Biochemist: A phenylalanine on a loop, just ahead of a helix, marks this site on bacterial acylphosphatase. The binder is an antibody Fv.

Target: MSQDAEFRRYQVSGRVQGVFFRVSTAERASSLGLSGRVKNLANGRVEIVAFGDPDKLGLLEAWLHQGPPSARVDSVTAEEISAESAGDLVPGRFLAC

Starting design: VH: EVQLVQSGAEVKKPGASVKVSCKASGYTFTDYFIHWVRQAPGQGLEWIGGIFPDNGKAFYRRKFQGRVTMTADTSTSTVYMELSSLRSEDTAVYYCARTLDDYETPAYWGQGTLVTVSS VL: DVQVTQSPSSLSASVGDRVTITCRSSESGINGYEYTEVSWYLHKPGKAPQLLIYEVSNRLSGVPDRFSGSGSGTDFTLTISSLQPEDFATYYCQQLLYRTETFGQGTKVEIK

Predicted starting complex, target first:
Amino acid sequence: MSQDAEFRRYQVSGRVQGVFFRVSTAERASSLGLSGRVKNLANGRVEIVAFGDPDKLGLLEAWLHQGPPSARVDSVTAEEISAESAGDLVPGRFLAC
Amino acid sequence: EVQLVQSGAEVKKPGASVKVSCKASGYTFTDYFIHWVRQAPGQGLEWIGGIFPDNGKAFYRRKFQGRVTMTADTSTSTVYMELSSLRSEDTAVYYCARTLDDYETPAYWGQGTLVTVSS
Amino acid sequence: DVQVTQSPSSLSASVGDRVTITCRSSESGINGYEYTEVSWYLHKPGKAPQLLIYEVSNRLSGVPDRFSGSGSGTDFTLTISSLQPEDFATYYCQQLLYRTETFGQGTKVEIK
């Protein structure tokens, strides 16, 4: 019985597009064993949907406040979401889209 | 209009260094990453690295790590690429390129700078 | 470094032909992730490369609609639906992987 895997949605604001944010997030999340996706939003934010161990999700969240070296992160919002709200994720994969 | 104007052609001997400049205009210089790409005669395009002028952070392809330095001068809106310990294989046209808006893709290219390394 | 391989390396075609060029990464990513920032360039001797397609399938403004991009995973395709005289050039795909921009070796499109 899995007791602690969960889905989270993050939104990152600031200067976060065109600064290698998506590829860096995908690399970090994959190294943490998380599944999910990351994309640029039309409003200038980066959205992340991730699934996995809450401790690993916490490590990803901490990193999102920093971002890659060229980014300026102004805020990170985080929420636990349902599997239905997460949509179809590919287990064992983290997609930049 | 976005423009990138590069310094003129250079002829160097093996073991020397070369510093190519790329002066930007037509946009807010500090807002966009600048790539450096080269093409040796008869070869394809090869990414060298790039720099974000806002904070001076540079990224180098592993092959060039230790031989390349990229810098930016915000007062003149100019980026520089210096390649040291030149070899004949470094003979190439060197391009700077600014990213597309909101993406990391090289999109607006300078005219190119021919660097010739010969004994 | 990650290798990006284009196929074919060269081709001969006539004006009006449909041309398809493929681009494949040697790696799908570390730890199971995929990143699909893929772009296509046209390059003629003596000129700077010209961006045609970004983010797999987005045509840059001003690029004729005969150019289209597609693909997913490690396999990506540029299609020219009806080759024109100005389209004889070398085409490069470019992928962003591991914070490295990697170009394919190029595909030379020549007049038959």
């Amino acid at each position: 019985m899995s007791q602690d895997a969960e889905f989270r949605r993050y939104q990152v604001s600031g200067r976060v597009q065109g600064v290698f944010f998506r590829v860096s997030t995908a690399e970090r999340a994959s190294s943490l064993g998380l599944s999910g996706r990351v994309k640029n939003l039309a409003n200038g934010r980066v959205e992340i949907v991730a699934f996995g161990d809450p401790d690993k999700l916490g490590l990803l969240e901490a990193w999102l406040h920093q971002g890659p070296p060229s980014a300026r992160v102004d805020s990170v919002t985080a929420e636990e979401i349902s599997a239905e709200s997460a949509g179809d994720l590919v287990p064992g994969r983290f997609l930049a889209c | 209009e976005v423009q990138l104007v590069q310094s003129g052609a250079e002829v160097k001997k093996p073991g020397a260094s070369v510093k190519v400049s790329c002066k930007a205009s037509g946009y807010t210089f500090t807002d966009y990453f600048i790539h450096w790409v080269r093409q040796a005669p008869g070869q394809g395009l090869e990414w060298i690295g790039g720099i974000f002028p806002d904070n001076g952070k540079a990224f180098y392809r592993r092959k060039f790590q230790g031989r390349v330095t990229m810098t930016a001068d915000t007062s003149t809106s100019t980026v520089y690429m210096e390649l040291s310990s030149l070899r004949s294989e470094d003979t190439a046209v060197y391009y700077c390129a600014r990213t597309l808006d909101d993406y990391e893709t090289p999109a607006y290219w300078g005219q190119g700078t021919l660097v010739t390394v010969s004994s | 470094d990650v290798q990006v391989t284009q196929s074919p390396s060269s081709l001969s075609a006539s004006v009006g032909d449909r041309v398809t060029i493929t681009c494949r990464s040697s790696e799908s990513g570390i730890n199971g992730y995929e990143y699909t920032e893929v772009s296509w360039y046209l390059h003629k001797p003596g000129k700077a490369p010209q961006l045609l397609i970004y983010e797999v399938s987005n045509r840059l403004s001003g690029v004729p609609d005969r150019f289209s991009g597609s693909g997913s995973g490690t396999d990506f395709t540029l299609t020219i639906s009806s080759l024109q005289p100005e389209d004889f050039a070398t085409y490069y795909c470019q992928q962003l992987l591991y914070r490295t921009e990697t170009f394919g070796q190029g595909t030379k499109v020549e007049i038959k």

Structural biologist: The structures, and every verdict on binding, come from computation rather than measurement. HC and LC mark the binder's heavy and light chains, each numbered sequentially; unprefixed residues are the target's.

Biochemist: LC N31 rests against S30. Imagine a candidate differing only by LC N31T. How would its affinity compare?

Structural biologist: Predicted affinity is comparable, so the starting design stays. Threonine makes no lasting contact, and LC R99 loses its backbone hydrogen bond to E27. Neither lost interaction seems essential.

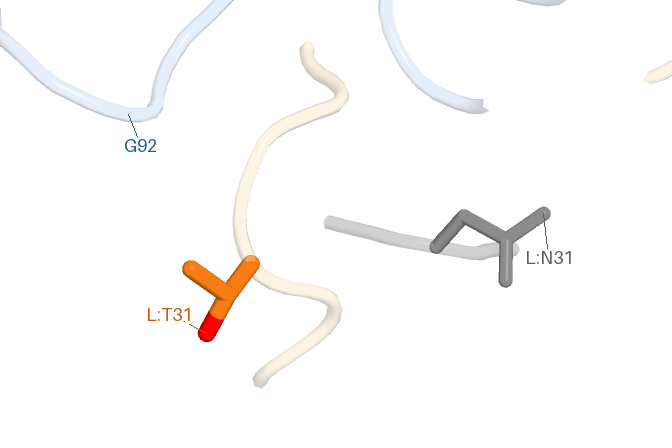
LC N31T near G92, with the old binder superposed on the new pose, the old side chain gray, the new orange and the target blue. Throughout, dashed lines are the polar contacts of just the one model drawn; the text follows the consensus of the predictions, so the two can differ.

Biochemist: HC E104 lies against G18 and F20, hydrogen-bonds to the V19 and F20 backbone, and salt-bridges R22. With HC E104H, is binding up, down or flat?

Structural biologist: Far down in the prediction, so glutamate stays. No reliable pose emerges. Histidine probably cannot replace a carboxylate that both accepts backbone hydrogen bonds and balances arginine's charge.

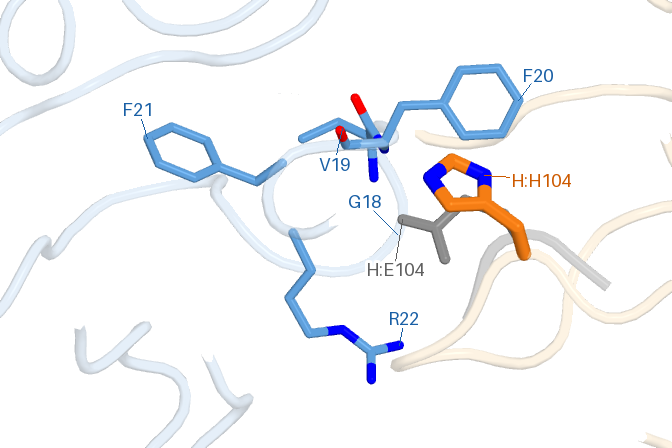
HC E104H beside target residues G18 through R22.

Biochemist: LC E37 also forms a salt bridge with R22. How does LC E37F change affinity?

Structural biologist: It is predicted to raise it, making this the best design so far. The ring contacts R22, V23 and A96. That packing apparently outweighs losing the salt bridge and two backbone hydrogen bonds, LC E34 to A96 and LC R99 to E27.

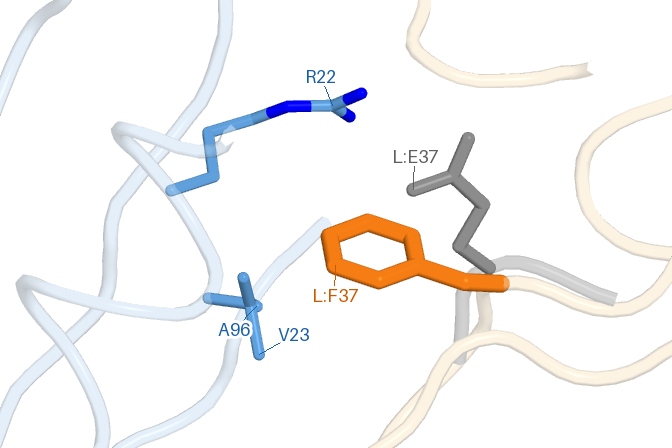
LC E37F with R22, V23 and A96.

Biochemist: In that design, LC Y35 only grazes V23 and E27. Is LC Y35K a better, worse or equivalent binder?

Structural biologist: Worse, as modelled, so tyrosine stays. Lysine finds no stable partner. Such light contacts hardly explain the decline, though the ring may help shape its loop.

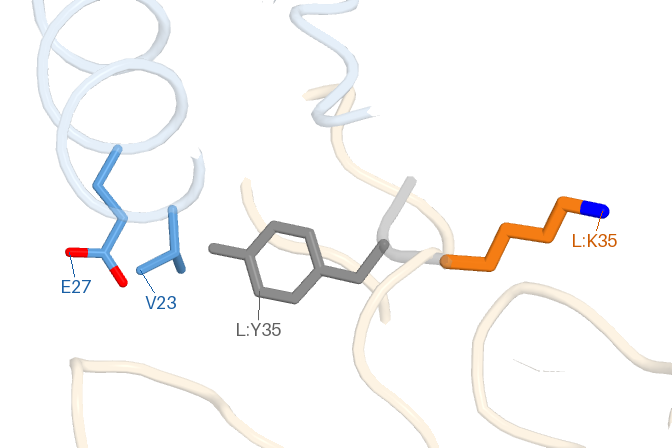
LC Y35K with V23 and E27.

Biochemist: HC K57 brushes P69, and the LC Y98 backbone hydrogen-bonds to E27. Does HC K57F/LC Y98S bind less or more avidly?

Structural biologist: More avidly, by prediction, and both replacements carry forward. Phenylalanine settles against P69, while serine's side chain hydrogen-bonds to E27. HC F33 also gains packing with V19 and S70, and HC F59 with F20. An aromatic ring suits proline and a hydroxyl suits glutamate, so either replacement could be responsible.

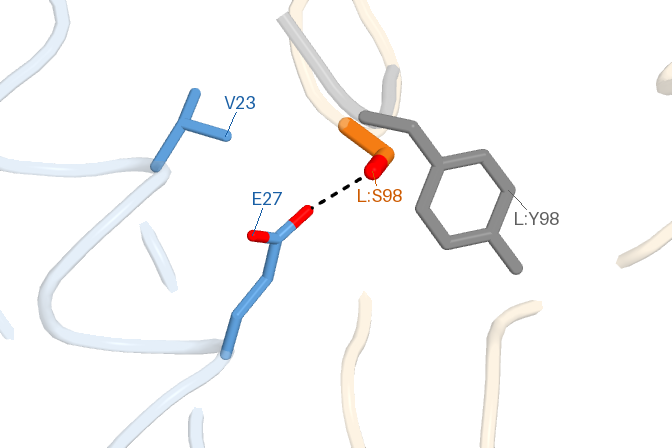
LC Y98S with V23 and E27.

Biochemist: HC A58 has no persistent target contact. What would you anticipate from HC A58T?

Structural biologist: Essentially no change in computed binding, so alanine stays. Threonine doesn't engage the target either, which probably explains it.

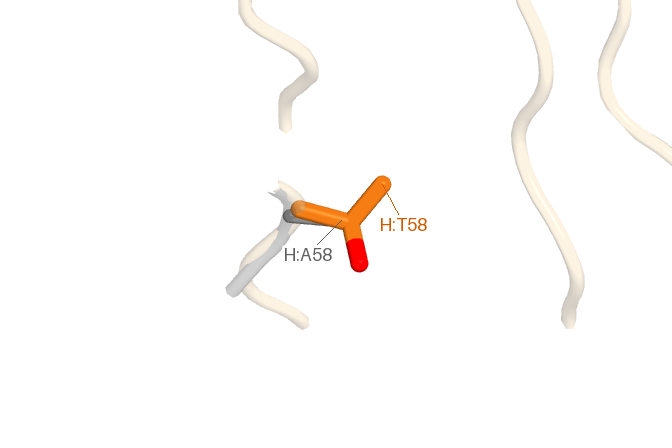
HC A58T, with no target residue near enough to draw.

Biochemist: HC E104 holds the G18 to F20 loop and R22, while LC L96 touches F20 and V23. How would HC E104I/LC L96T compare with the best design so far?

Structural biologist: Much lower predicted affinity, so neither is kept. The pose is too uncertain to assign contacts. Losing the carboxylate is the likely cause, given the histidine result, but LC L96T may contribute.

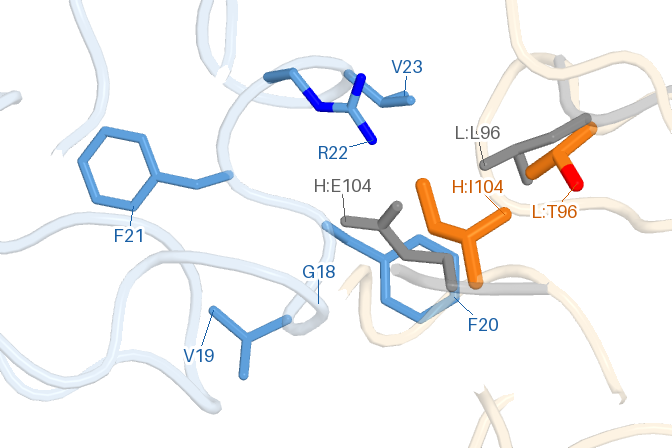
HC E104I/LC L96T superposed on the earlier design's pose, with G18 through V23.

Biochemist: LC Y33 lies along the helix at A26, E27 and S30. Up, down or flat for LC Y33V?

Structural biologist: Predicted binding goes up, and valine carries forward. It retains A26 and E27 but gives up S30. A compact side chain may fit the helix more easily, though the contacts alone don't explain the gain.

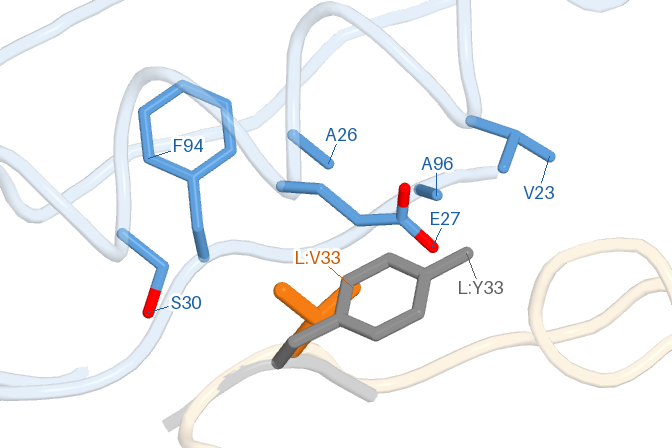
LC Y33V with nearby residues including A26, E27 and S30.

Biochemist: HC D31 now salt-bridges R15, and HC E104 still grips the loop and R22. What does HC D31Q/HC E104Q do to affinity?

Structural biologist: It is expected to lower it, so both acids stay. HC Q31 only skims R15, and HC Q104 keeps just the F20 packing. HC F57 loses P69, and HC D102 loses its backbone bond to G18. Removing the charges probably hurts, but their shares can't be separated.

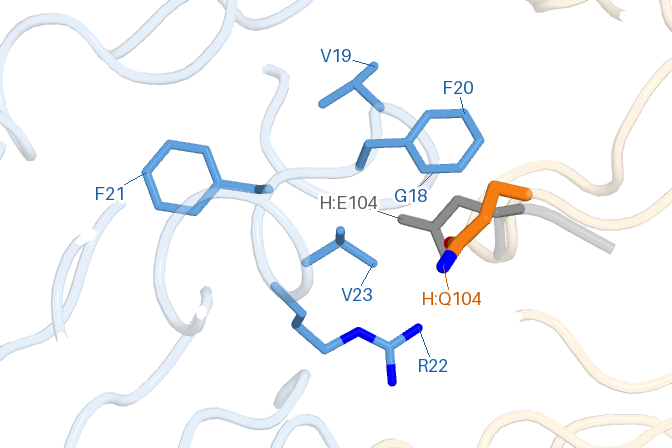
HC E104Q beside G18 through V23.

Biochemist: HC F33 presses against V19, F20 and S70. Is HC F33N better, worse or equivalent?

Structural biologist: A worse binder in the prediction, so it is dropped. Asparagine makes only glancing contact with those residues and G18. LC L96 gains V23, but HC F52 loses V19 and LC R99 loses its E27 salt bridge. A small polar side chain probably leaves this nonpolar patch poorly covered.

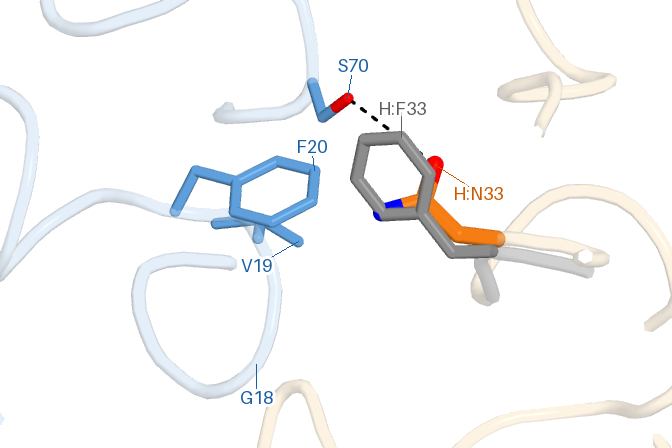
HC F33N with G18, V19, F20 and S70.

Biochemist: HC D102 touches Q17, and its backbone hydrogen-bonds to G18 and N40. LC E101 scarcely reaches F20. Would HC D102G/LC E101Y bind less or more avidly?

Structural biologist: More avidly, as computed, and both join the best design so far. Glycine preserves both backbone bonds, tyrosine packs against F20, and HC E104 gains a hydrogen bond to the G18 backbone. Aromatic packing could help, as could glycine's backbone freedom; neither is tested alone.

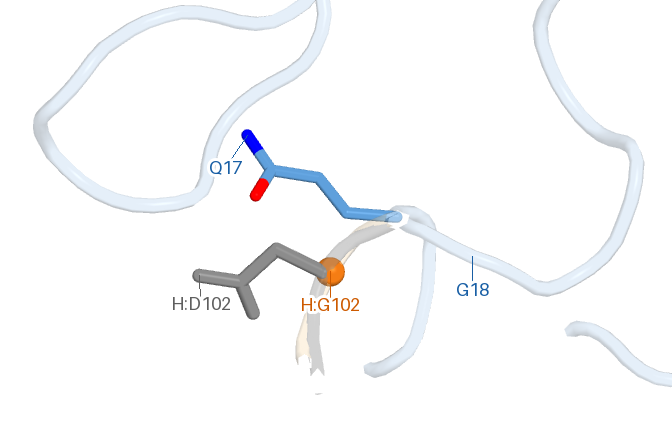
HC D102G with Q17 and G18.

Biochemist: HC D54 salt-bridges R15, while LC Y35 now contacts V23 and hydrogen-bonds to E27. What do you expect from HC D54W/LC Y35L?

Structural biologist: A decline in modelled binding, so neither is kept. Tryptophan leans on R15, but that arginine's salt bridges to HC D54 and HC D31 disappear. Leucine has no lasting contact. The HC E104 bond to G18 and the backbone pairing of LC T36 with A96 also go. Either replacement could account for the decline.

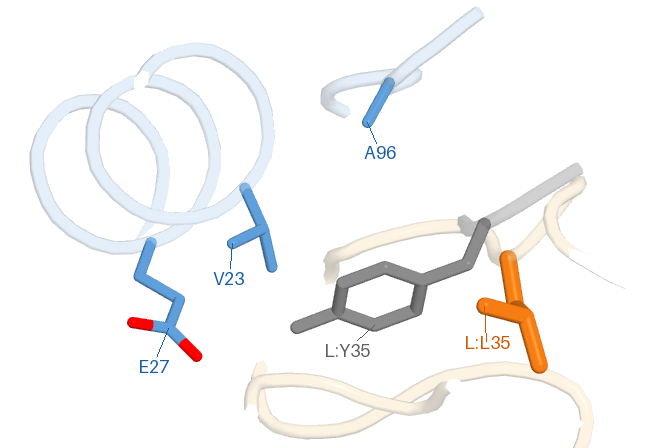
LC Y35L with V23, E27 and A96.

Biochemist: HC Y103 lightly touches G18, R22 and N40. How would a candidate differing only by HC Y103L compare?

Structural biologist: Its predicted affinity is roughly unchanged, and tyrosine stays. Leucine grazes the same residues, suggesting that the ring adds little here.

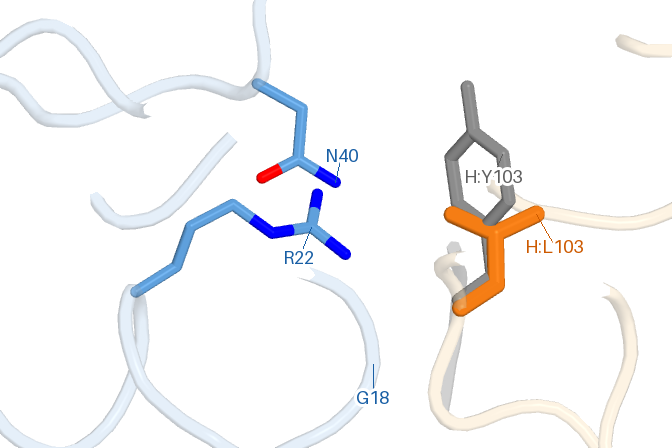
HC Y103L with G18, R22 and N40.

Biochemist: LC G32 pairs backbone to backbone with F94, and LC Y35 still meets V23 and E27. Up, down or flat for LC G32L/LC Y35V?

Structural biologist: Down, by prediction, so both are dropped. Leucine preserves the F94 bond. Valine contacts A96 instead of the helix, and LC T36 loses its backbone pairing with A96. Every candidate lacking LC Y35 fares worse, which points to that loss, although LC G32L isn't cleared.

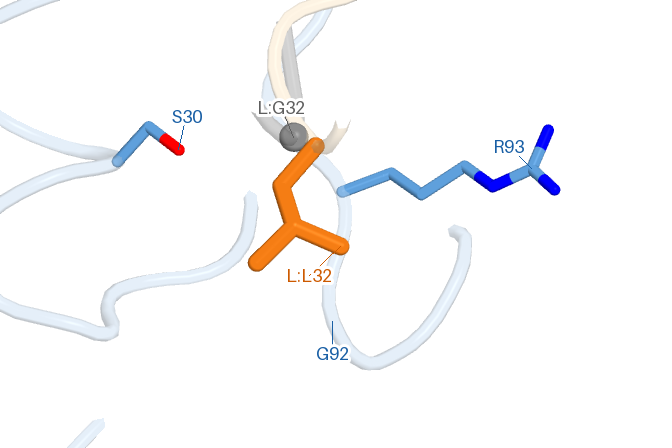
LC G32L with S30, G92 and R93.

Biochemist: HC F33 still covers V19, F20 and S70. How does HC F33Y change affinity?

Structural biologist: It is predicted to leave it about the same, so phenylalanine stays. Tyrosine retains the packing and adds a hydrogen bond to S70, without evident benefit. Alongside the asparagine result, this suggests that the ring is what matters.

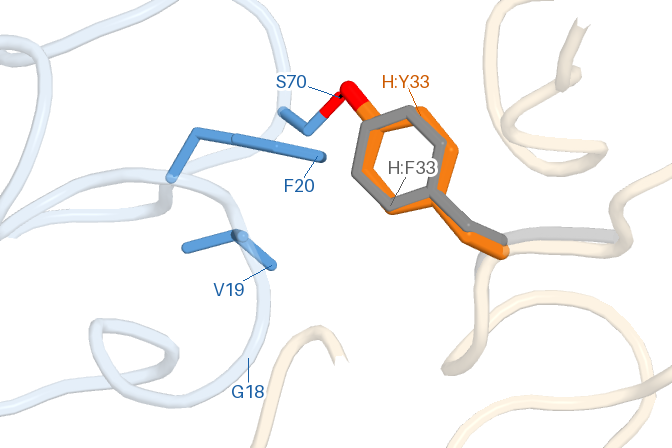
HC F33Y with G18, V19, F20 and S70.

Biochemist: Which design comes out best overall?

Structural biologist: The one carrying HC K57F/HC D102G and LC Y33V/LC E37F/LC Y98S/LC E101Y. It is predicted to bind far better than the start, with a confidently modelled interface.

Its sequence: VH: EVQLVQSGAEVKKPGASVKVSCKASGYTFTDYFIHWVRQAPGQGLEWIGGIFPDNGFAFYRRKFQGRVTMTADTSTSTVYMELSSLRSEDTAVYYCARTLDGYETPAYWGQGTLVTVSS VL: DVQVTQSPSSLSASVGDRVTITCRSSESGINGVEYTFVSWYLHKPGKAPQLLIYEVSNRLSGVPDRFSGSGSGTDFTLTISSLQPEDFATYYCQQLLSRTYTFGQGTKVEIK

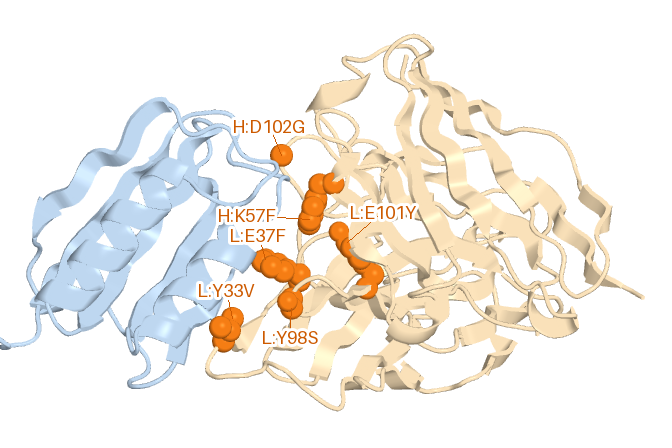
The final complex, with the target pale blue, the binder pale orange and side chains that differ from the start as orange spheres.

Biochemist: So what does this target want from a binder?

Structural biologist: Above all, the predictions favor glutamate at HC 104, bonding to the G18 to F20 backbone and pairing with R22. Around it they favor aromatic rings: phenylalanine or tyrosine at HC 33 against V19 and F20, phenylalanine at LC 37 against R22, V23 and A96, and tyrosine at LC 35 against V23 and E27. At LC 33, compact valine is preferred to tyrosine.

With less certainty, because the replacements come in pairs, they favor HC F57 on P69, LC Y101 on F20, LC S98 beside E27, glycine at HC 102, and acids at HC 31 and HC 54 facing R15. They argue against giving up the HC 104 carboxylate or removing the rings at HC 33 and LC 35.